Designing a minibinder against the molybdopterin synthase sulfur carrier subunit

The binder covers a mixed surface on its target, the molybdopterin synthase sulfur carrier subunit from Chloroflexota. A nonpolar patch of proline, phenylalanine and isoleucine side chains is bordered by lysines, arginines and the C-terminal tail. All structures and binding effects described here are computed, and none has been measured.

Target sequence: MSVLINIPTPLRTITKDRTIEVEGKTLEECINNLEEKFNGIKKRLINDEGEINKFINFYINGDDVRHSKGLETEVGPGSSIDIVPAMAGG

Starting binder sequence: SFSEALYERLARRKDRYAPRVVRRFLAGKPDGKASEQELTNLIIFTFDAVLHTEFGPFEELSEEDQRLYEEFMDRVVADYEANPDEYIRRALQ

Predicted structure:
């Protein structure tokens, strides 16, 4: 249990917390484990095609996963995942 | 007060702005269609952007205003999920 996910405001109605701890070795595993804790949150993050929702960006330790391996991007212990609305970011 | 301004602005956005955003989003799709999940996400993140742009960071809101925002977003999602065809119909009129 070693990865922190920073939850954006619109999803805090589901998690009731700003930061959630999960386990996982990739972004996708962390998202799946987040869904196990909070039913219904994954569909806000991943579309029906299995791709990252276009209305959000993921950052792992400050690095945009679109410039890495996307959902397969590796996540080490102590990493921080930021979920950031893309429409607010512009 | 901020709480009254927030509700008035969000209510106007729900009735007038959200249908326009949905219409524009659908017009940008190759087949003019989007899944219910995609439209729900569009609405959720559109209202979050309104909050950030017009009222500042959520963390800087009072506890009362934070609760009001969360209650409004819960209602928006619930309303859309209860009647998704109605929202799509309004957006396309």
């Amino acid at each position: 249990m070693s990865v922190l996910i920073n939850i954006p405001t619109p999803l805090r109605t589901i998690t009731k917390d700003r930061t959630i701890e999960v386990e996982g070795k990739t972004l996708e595993e962390c998202i799946n484990n987040l869904e196990e804790k909070f039913n219904g949150i994954k569909k806000r993050l991943i579309n029906d095609e299995g791709e990252i929702n276009k209305f959000i960006n993921f950052y792992i330790n400050g690095d945009d996963v679109r410039h890495s391996k996307g959902l397969e991007t590796e996540v080490g212990p102590g990493s921080s995942i930021d979920i950031v609305p893309a429409m607010a970011g512009g | 007060s901020f709480s009254e301004a927030l509700y008035e602005r969000l209510a106007r956005r729900k009735d007038r702005y959200a249908p326009r955003v949905v219409r524009r989003f659908l017009a940008g799709k190759p087949d003019g269609k989007a899944s219910e999940q995609e439209l729900t996400n569009l609405i959720i993140f559109t209202f979050d952007a309104v909050l950030h742009t017009e009222f500042g960071p959520f963390e800087e809101l009072s506890e009362e205003d934070q609760r009001l925002y969360e209650e409004f977003m819960d209602r928006v999602v619930a309303d859309y999920e209860a009647n998704p065809d109605e929202y799509i119909r309004r957006a396309l009129q």

The 93-residue binder meets this surface mainly through helix 2, which lies against target Pro10, Phe55, Ile56 and Pro85 and reaches Lys43 and Arg44. Helix 1 also touches target Phe55, while helix 3 and the loop before it cover target Thr9, Arg12 and Thr13. Each mutant is built on the current lead, the best design so far, and compared with it. Swaps always refer to the binder.

1. The first mutant is L42T/I44D/E70S. On helix 2, Leu42 rests on target Phe55 and Ile44 on target Pro10 and Arg44, while Glu70 on helix 3 touches target Thr13. Predicted affinity for this variant goes down. It has no reliable bound structure, so its new contacts are unknown. Polar side chains probably cover the phenylalanine and proline rings less well, though any of the swaps could contribute.

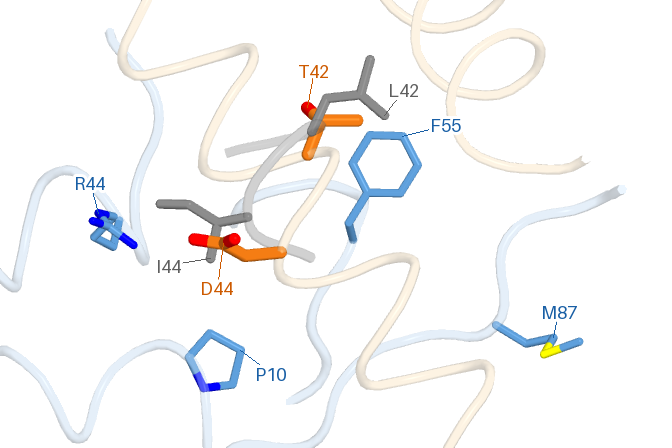
Swaps I44D/L42T are shown with target Pro10, Arg44, Phe55 and Met87, with old side chains gray, new ones orange and target residues blue. Only one of the repeated predictions is pictured each time, with dashes for its possible hydrogen bonds; a bond that most other predictions lack is treated as absent in the text.

2. F45N/F58H/Y69Q makes three aromatic positions more polar. Phe45 on helix 2 sits among target Pro10, Phe55, Ile56 and Pro85, and both Phe58 in the loop and Tyr69 on helix 3 lean on target Thr9. Where these swaps are made, the binder's predicted affinity slips. Its placement becomes uncertain, plausibly because asparagine is too small and polar to fill the hydrophobic site, and the cover over target Thr9 changes too.

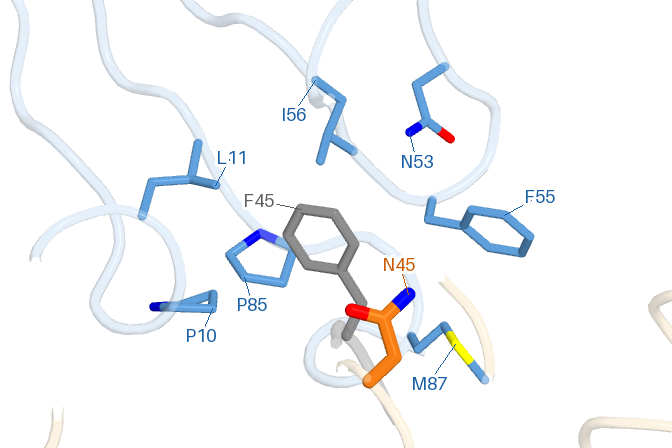
F45N is overlaid on the earlier design's pose, with target residues including Pro10, Phe55, Ile56 and Pro85.

3. Next comes Q37L/A49P/E81R. On helix 2, Gln37 hydrogen-bonds to the backbone of target Lys43 and Ile46, and Ala49 touches target Met87 and Ala88. Glu81 on helix 3 forms a salt bridge with target Arg44. Computed affinity is diminished versus the current lead, and no trustworthy complex emerges. Each swap has a possible cost: leucine's side chain cannot hydrogen-bond, proline disrupts helices, and arginine would face another positive charge.

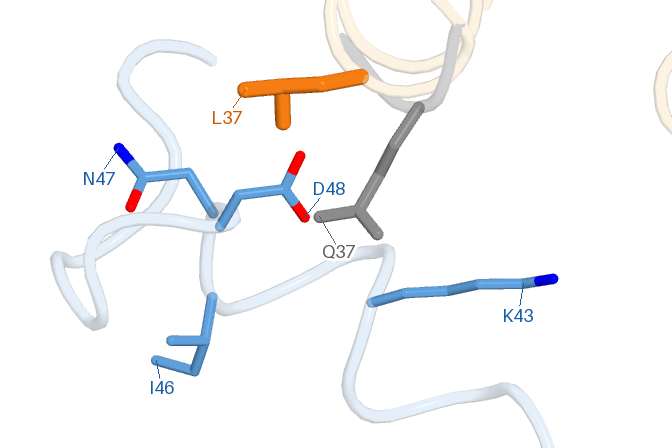
Q37L is overlaid on the earlier design's pose beside target Lys43, Ile46, Asn47 and Asp48.

4. F45L/F58N/E81Y alters Phe45 in the target's nonpolar patch, Phe58 against target Thr9, and Glu81, the partner of target Arg44. Predicted affinity goes down, and the new contacts cannot be assigned. Leucine stays hydrophobic but may lack the breadth of a ring, although the lost charge at position 81 or the smaller loop residue could equally be responsible.

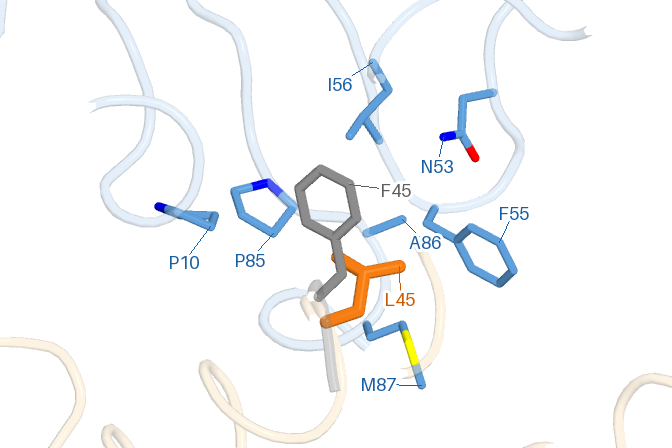
F45L is superimposed on the earlier design's pose near target Pro10, Phe55, Ile56 and Pro85.

5. Q37W/N41F/V77W introduces three aromatic side chains. Gln37 and its helix 2 neighbour Asn41 both hydrogen-bond to the backbone of target Lys43, while Val77 on helix 3 only grazes target Arg44. With these swaps, modelled affinity slips and the binding arrangement is unresolved. Amides suit exposed backbone, so bulky rings probably sacrifice hydrogen bonds and crowd this edge.

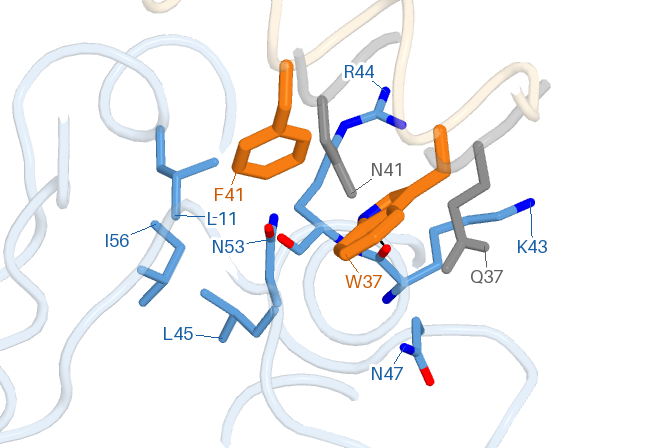
Q37W/N41F appears with target residues including Lys43, Arg44, Asn47 and Asn53.

6. L42N/T46L/D48S lies entirely on helix 2. Leu42 contacts target Phe55, Thr46 brushes target Met87, and Asp48 lies against target Pro10. Expected affinity is diminished, so the starting design remains the current lead. Without a dependable structure the cause is unclear, though asparagine seems a poor partner for a phenylalanine ring.

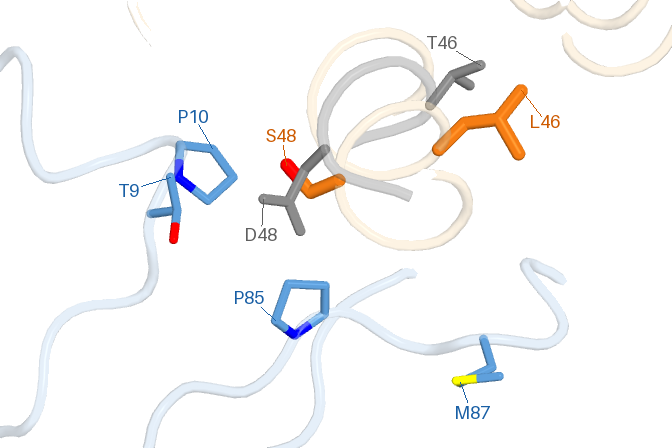
D48S/T46L is drawn with target Thr9, Pro10, Pro85 and Met87.

7. Y17R/K29R/E38D changes the rim of the interface. Tyr17 on helix 1 has no lasting target contact, loop residue Lys29 sits near the like charge of target Lys54, and Glu38 on helix 2 skims target Phe55. Predicted affinity goes up, and this mutant becomes the current lead. Arg17 still lacks a steady partner, Arg29 remains near target Lys54, and Asp38 lightly touches target Asn47 and Phe55. Elsewhere, binder Glu81 gains a salt bridge to target Lys43. That may help, since contacts at the swapped positions explain little.

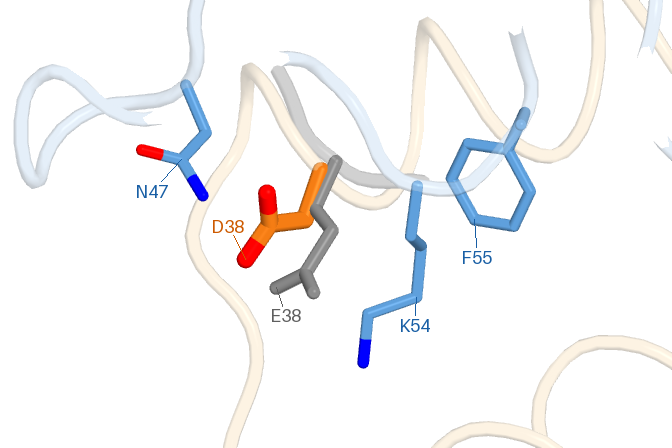
E38D is shown beside target Asn47, Lys54 and Phe55.

8. Q37E/N41D/E81Y redistributes negative charge. Gln37 and Asn41 hydrogen-bond to the target backbone, Asn41 also bonds to target Arg44, and Glu81 pairs with target Lys43 and Arg44. Where these swaps are made, predicted affinity falls steeply, leaving no credible bound model. Acids might seem suited to a basic surface, but carboxylates cannot donate hydrogen bonds to backbone carbonyls as amides do. That difference and the removal of the acid at position 81 are likely costs.

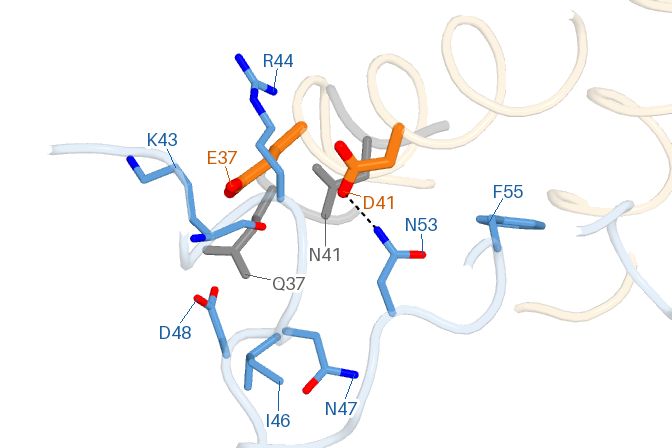
N41D/Q37E appears with target residues including Lys43, Arg44, Ile46 and Asn53.

9. In R24K/F25L/I44K, the first two swaps lie on helix 1, where Arg24 makes no persistent contact and Phe25 rests against target Lys54 and Phe55. Ile44 touches target Arg44. Computed affinity is greatly diminished versus the current lead, and the binder cannot be placed reliably. Leucine may cover target Phe55 less fully, and the new Lys44 may repel target Arg44.

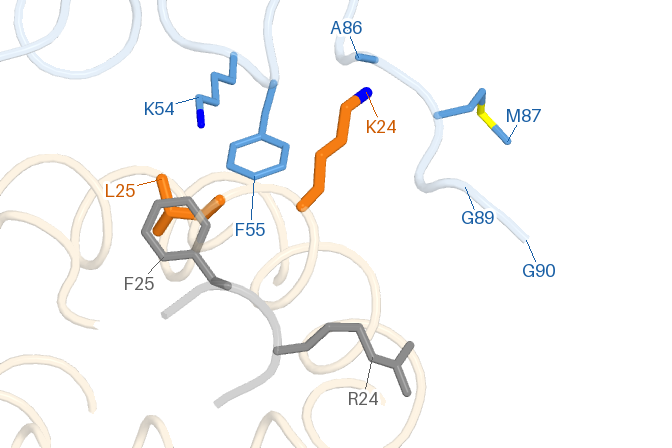
F25L/R24K is drawn with target residues including Lys54, Phe55 and Met87.

10. R24Q/F45K/E70H replaces the noncontacting Arg24, the central Phe45, and Glu70, which here touches target Thr13 and forms a salt bridge with target Lys16. Predicted affinity goes down sharply, with no well-defined complex. Burying a lysine among target Pro10, Phe55, Ile56 and Pro85 would probably be costly, and removing the acid at position 70 may add to the loss.

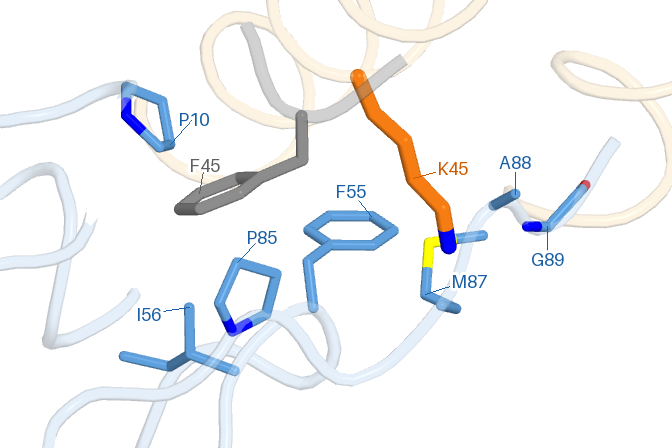
F45K is overlaid on the earlier design's pose among target Pro10, Phe55, Ile56 and Pro85.

11. R24A/L42A/V76F trims Leu42, which lies on target Phe55, and changes Arg24 and helix 3 residue Val76, neither in steady contact with the target. Modelled affinity climbs substantially, and all three swaps pass into the current lead. Ala42 still touches target Phe55, while Ala24 and Phe76 find no target partner. Binder Val21 now reaches Phe55 too, and Arg17 meets target Gly90 and hydrogen-bonds to its backbone. Binder Ile44 and Glu70 lose their packing against target Arg44 and Thr13, respectively, and Glu59 loses its salt bridge to target Arg12. A small nonpolar residue at position 42 may let helix 1 settle closer, though the other swaps could also adjust the fold.

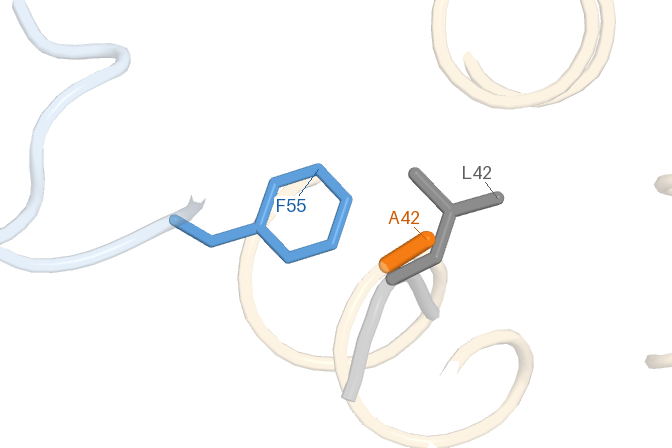
L42A is shown with target Phe55.

12. S3D/H52R/L68E introduces charges on all three helices. His52 on helix 2 rests on target Ala88, whereas Ser3 and Leu68 make no regular target contact. Predicted affinity is greatly diminished versus the current lead. Arg52 only grazes target Pro85, and Asp3 and Glu68 remain unengaged. Binder Val21 leaves target Phe55, and target Thr9 loses both its hydrogen bond with Asp48 and its contact with Phe58. The long arginine may shift the interface, although the new acids could act indirectly.

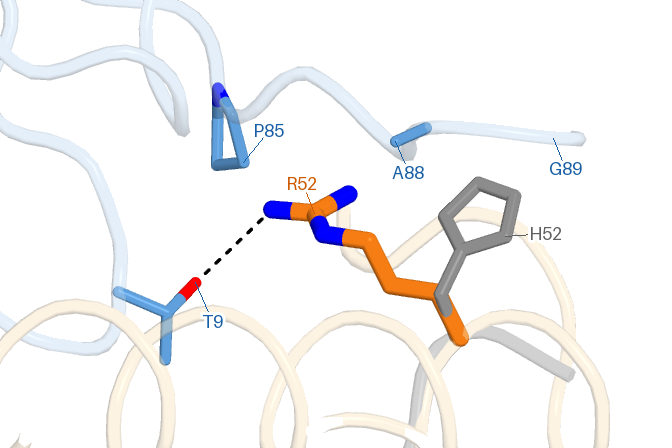
H52R appears with target Thr9, Pro85, Ala88 and Gly89.

13. D38E/F58Y/E70D keeps each residue's general chemistry. Asp38 brushes target Asn47 and Phe55, Phe58 lies against target Thr9 and Arg18, and Glu70 now forms salt bridges with target Arg12 and Arg18. Predicted affinity goes down. Glu38 keeps the light contacts, Tyr58 retains only Thr9, and Asp70 has no stable partner. Binder Met73 gains contact with target Thr13, while Arg17 stops packing against target Gly90. Aspartate is one methylene shorter than glutamate and probably cannot reach the target arginines.

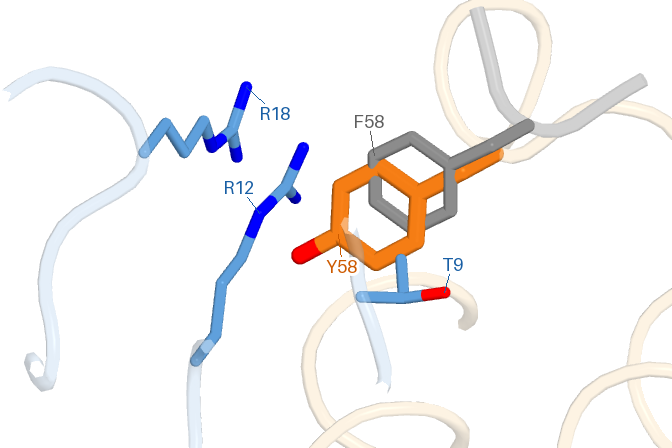
F58Y is drawn with target Thr9, Arg12 and Arg18.

14. R29K/A42L/H52F restores two starting residues and changes the ring at position 52. In the current lead, Arg29 forms a salt bridge with target Glu49, Ala42 touches target Phe55, and His52 touches target Ala88. With these swaps, expected affinity drops steeply. Lys29 loses the bridge, Leu42 still meets Phe55, and Phe52 contacts target Gly89 instead. Binder Val21 and Arg17 let go of target Phe55 and Gly90. These contacts arrived with alanine and leave with leucine, supporting the idea that bulk at position 42 holds helix 1 away, though that swap is not isolated.

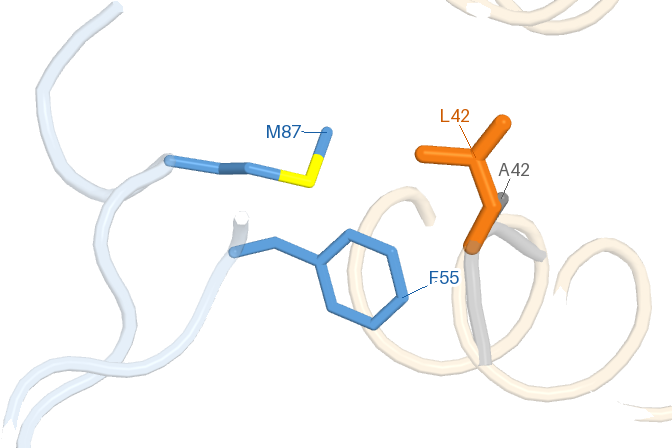
A42L is shown beside target Phe55 and Met87.

15. H52Q/F58Y/M73F alters His52 against target Ala88, Phe58 against target Thr9 and Arg18, and Met73, which reaches target Pro10 from helix 3. Computed affinity is far below that of the current lead, and the bound geometry is uncertain. A rigid ring may fit against the proline less easily than flexible methionine, and the other swaps may disturb packing at the edges.

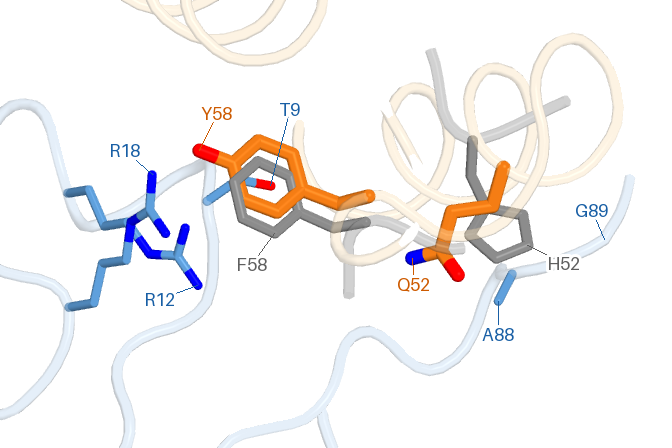
F58Y/H52Q is overlaid on the earlier design's pose with target Thr9, Arg12, Arg18, Ala88 and Gly89.

16. H52N/F58W/M73R changes the same residues, which cover target Ala88, Thr9, Arg18 and Pro10. Predicted affinity goes down sharply, again without a reliable complex to inspect. Arginine would bring charge against a nonpolar proline, tryptophan may be too large, and asparagine may fall short of the target's tail.

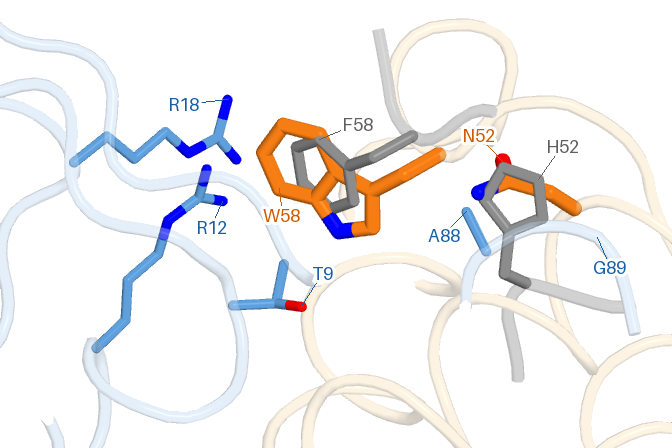
F58W/H52N is superimposed on the earlier design's pose with target Thr9, Arg12, Arg18, Ala88 and Gly89.

The best design overall is mutant 11, which carries Y17R/R24A/K29R/E38D/L42A/V76F. Its predicted binding is far better than that of the starting design, and its interface is modelled with confidence.

Final binder sequence: SFSEALYERLARRKDRRAPRVVRAFLAGRPDGKASEQDLTNAIIFTFDAVLHTEFGPFEELSEEDQRLYEEFMDRFVADYEANPDEYIRRALQ

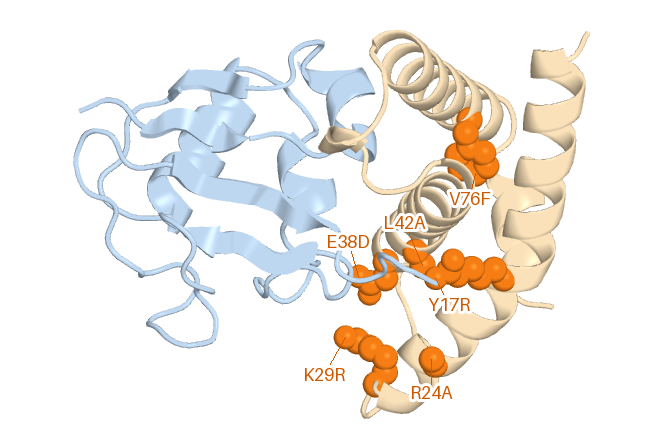
The whole final complex is shown with the target pale blue, the binder pale orange, and side chains that differ from the start as orange spheres.

The predictions favor a hydrophobic centre, with binder Phe45 among target Pro10, Phe55, Ile56 and Pro85, and Met73 against Pro10. Around target Phe55 they favor Val21, Phe25 and a small nonpolar residue at position 42. Binder Phe58 and Tyr69 cover target Thr9, while Ala49, His52 and Arg17 hold the target's tail.

At the rim, they favor amides at binder positions 37 and 41 to bond with the backbone around target Lys43. They also favor charges with enough reach: Glu70 for target Arg12 and Arg18, and Arg29 for target Glu49. Because the swaps come in groups, each preference is an inference. With that caution, the predictions argue against polar or charged residues in the hydrophobic centre, acids or hydrophobic groups in place of the amides, a shorter acid at position 70, replacements for His52 or Phe58, and added bulk at position 42.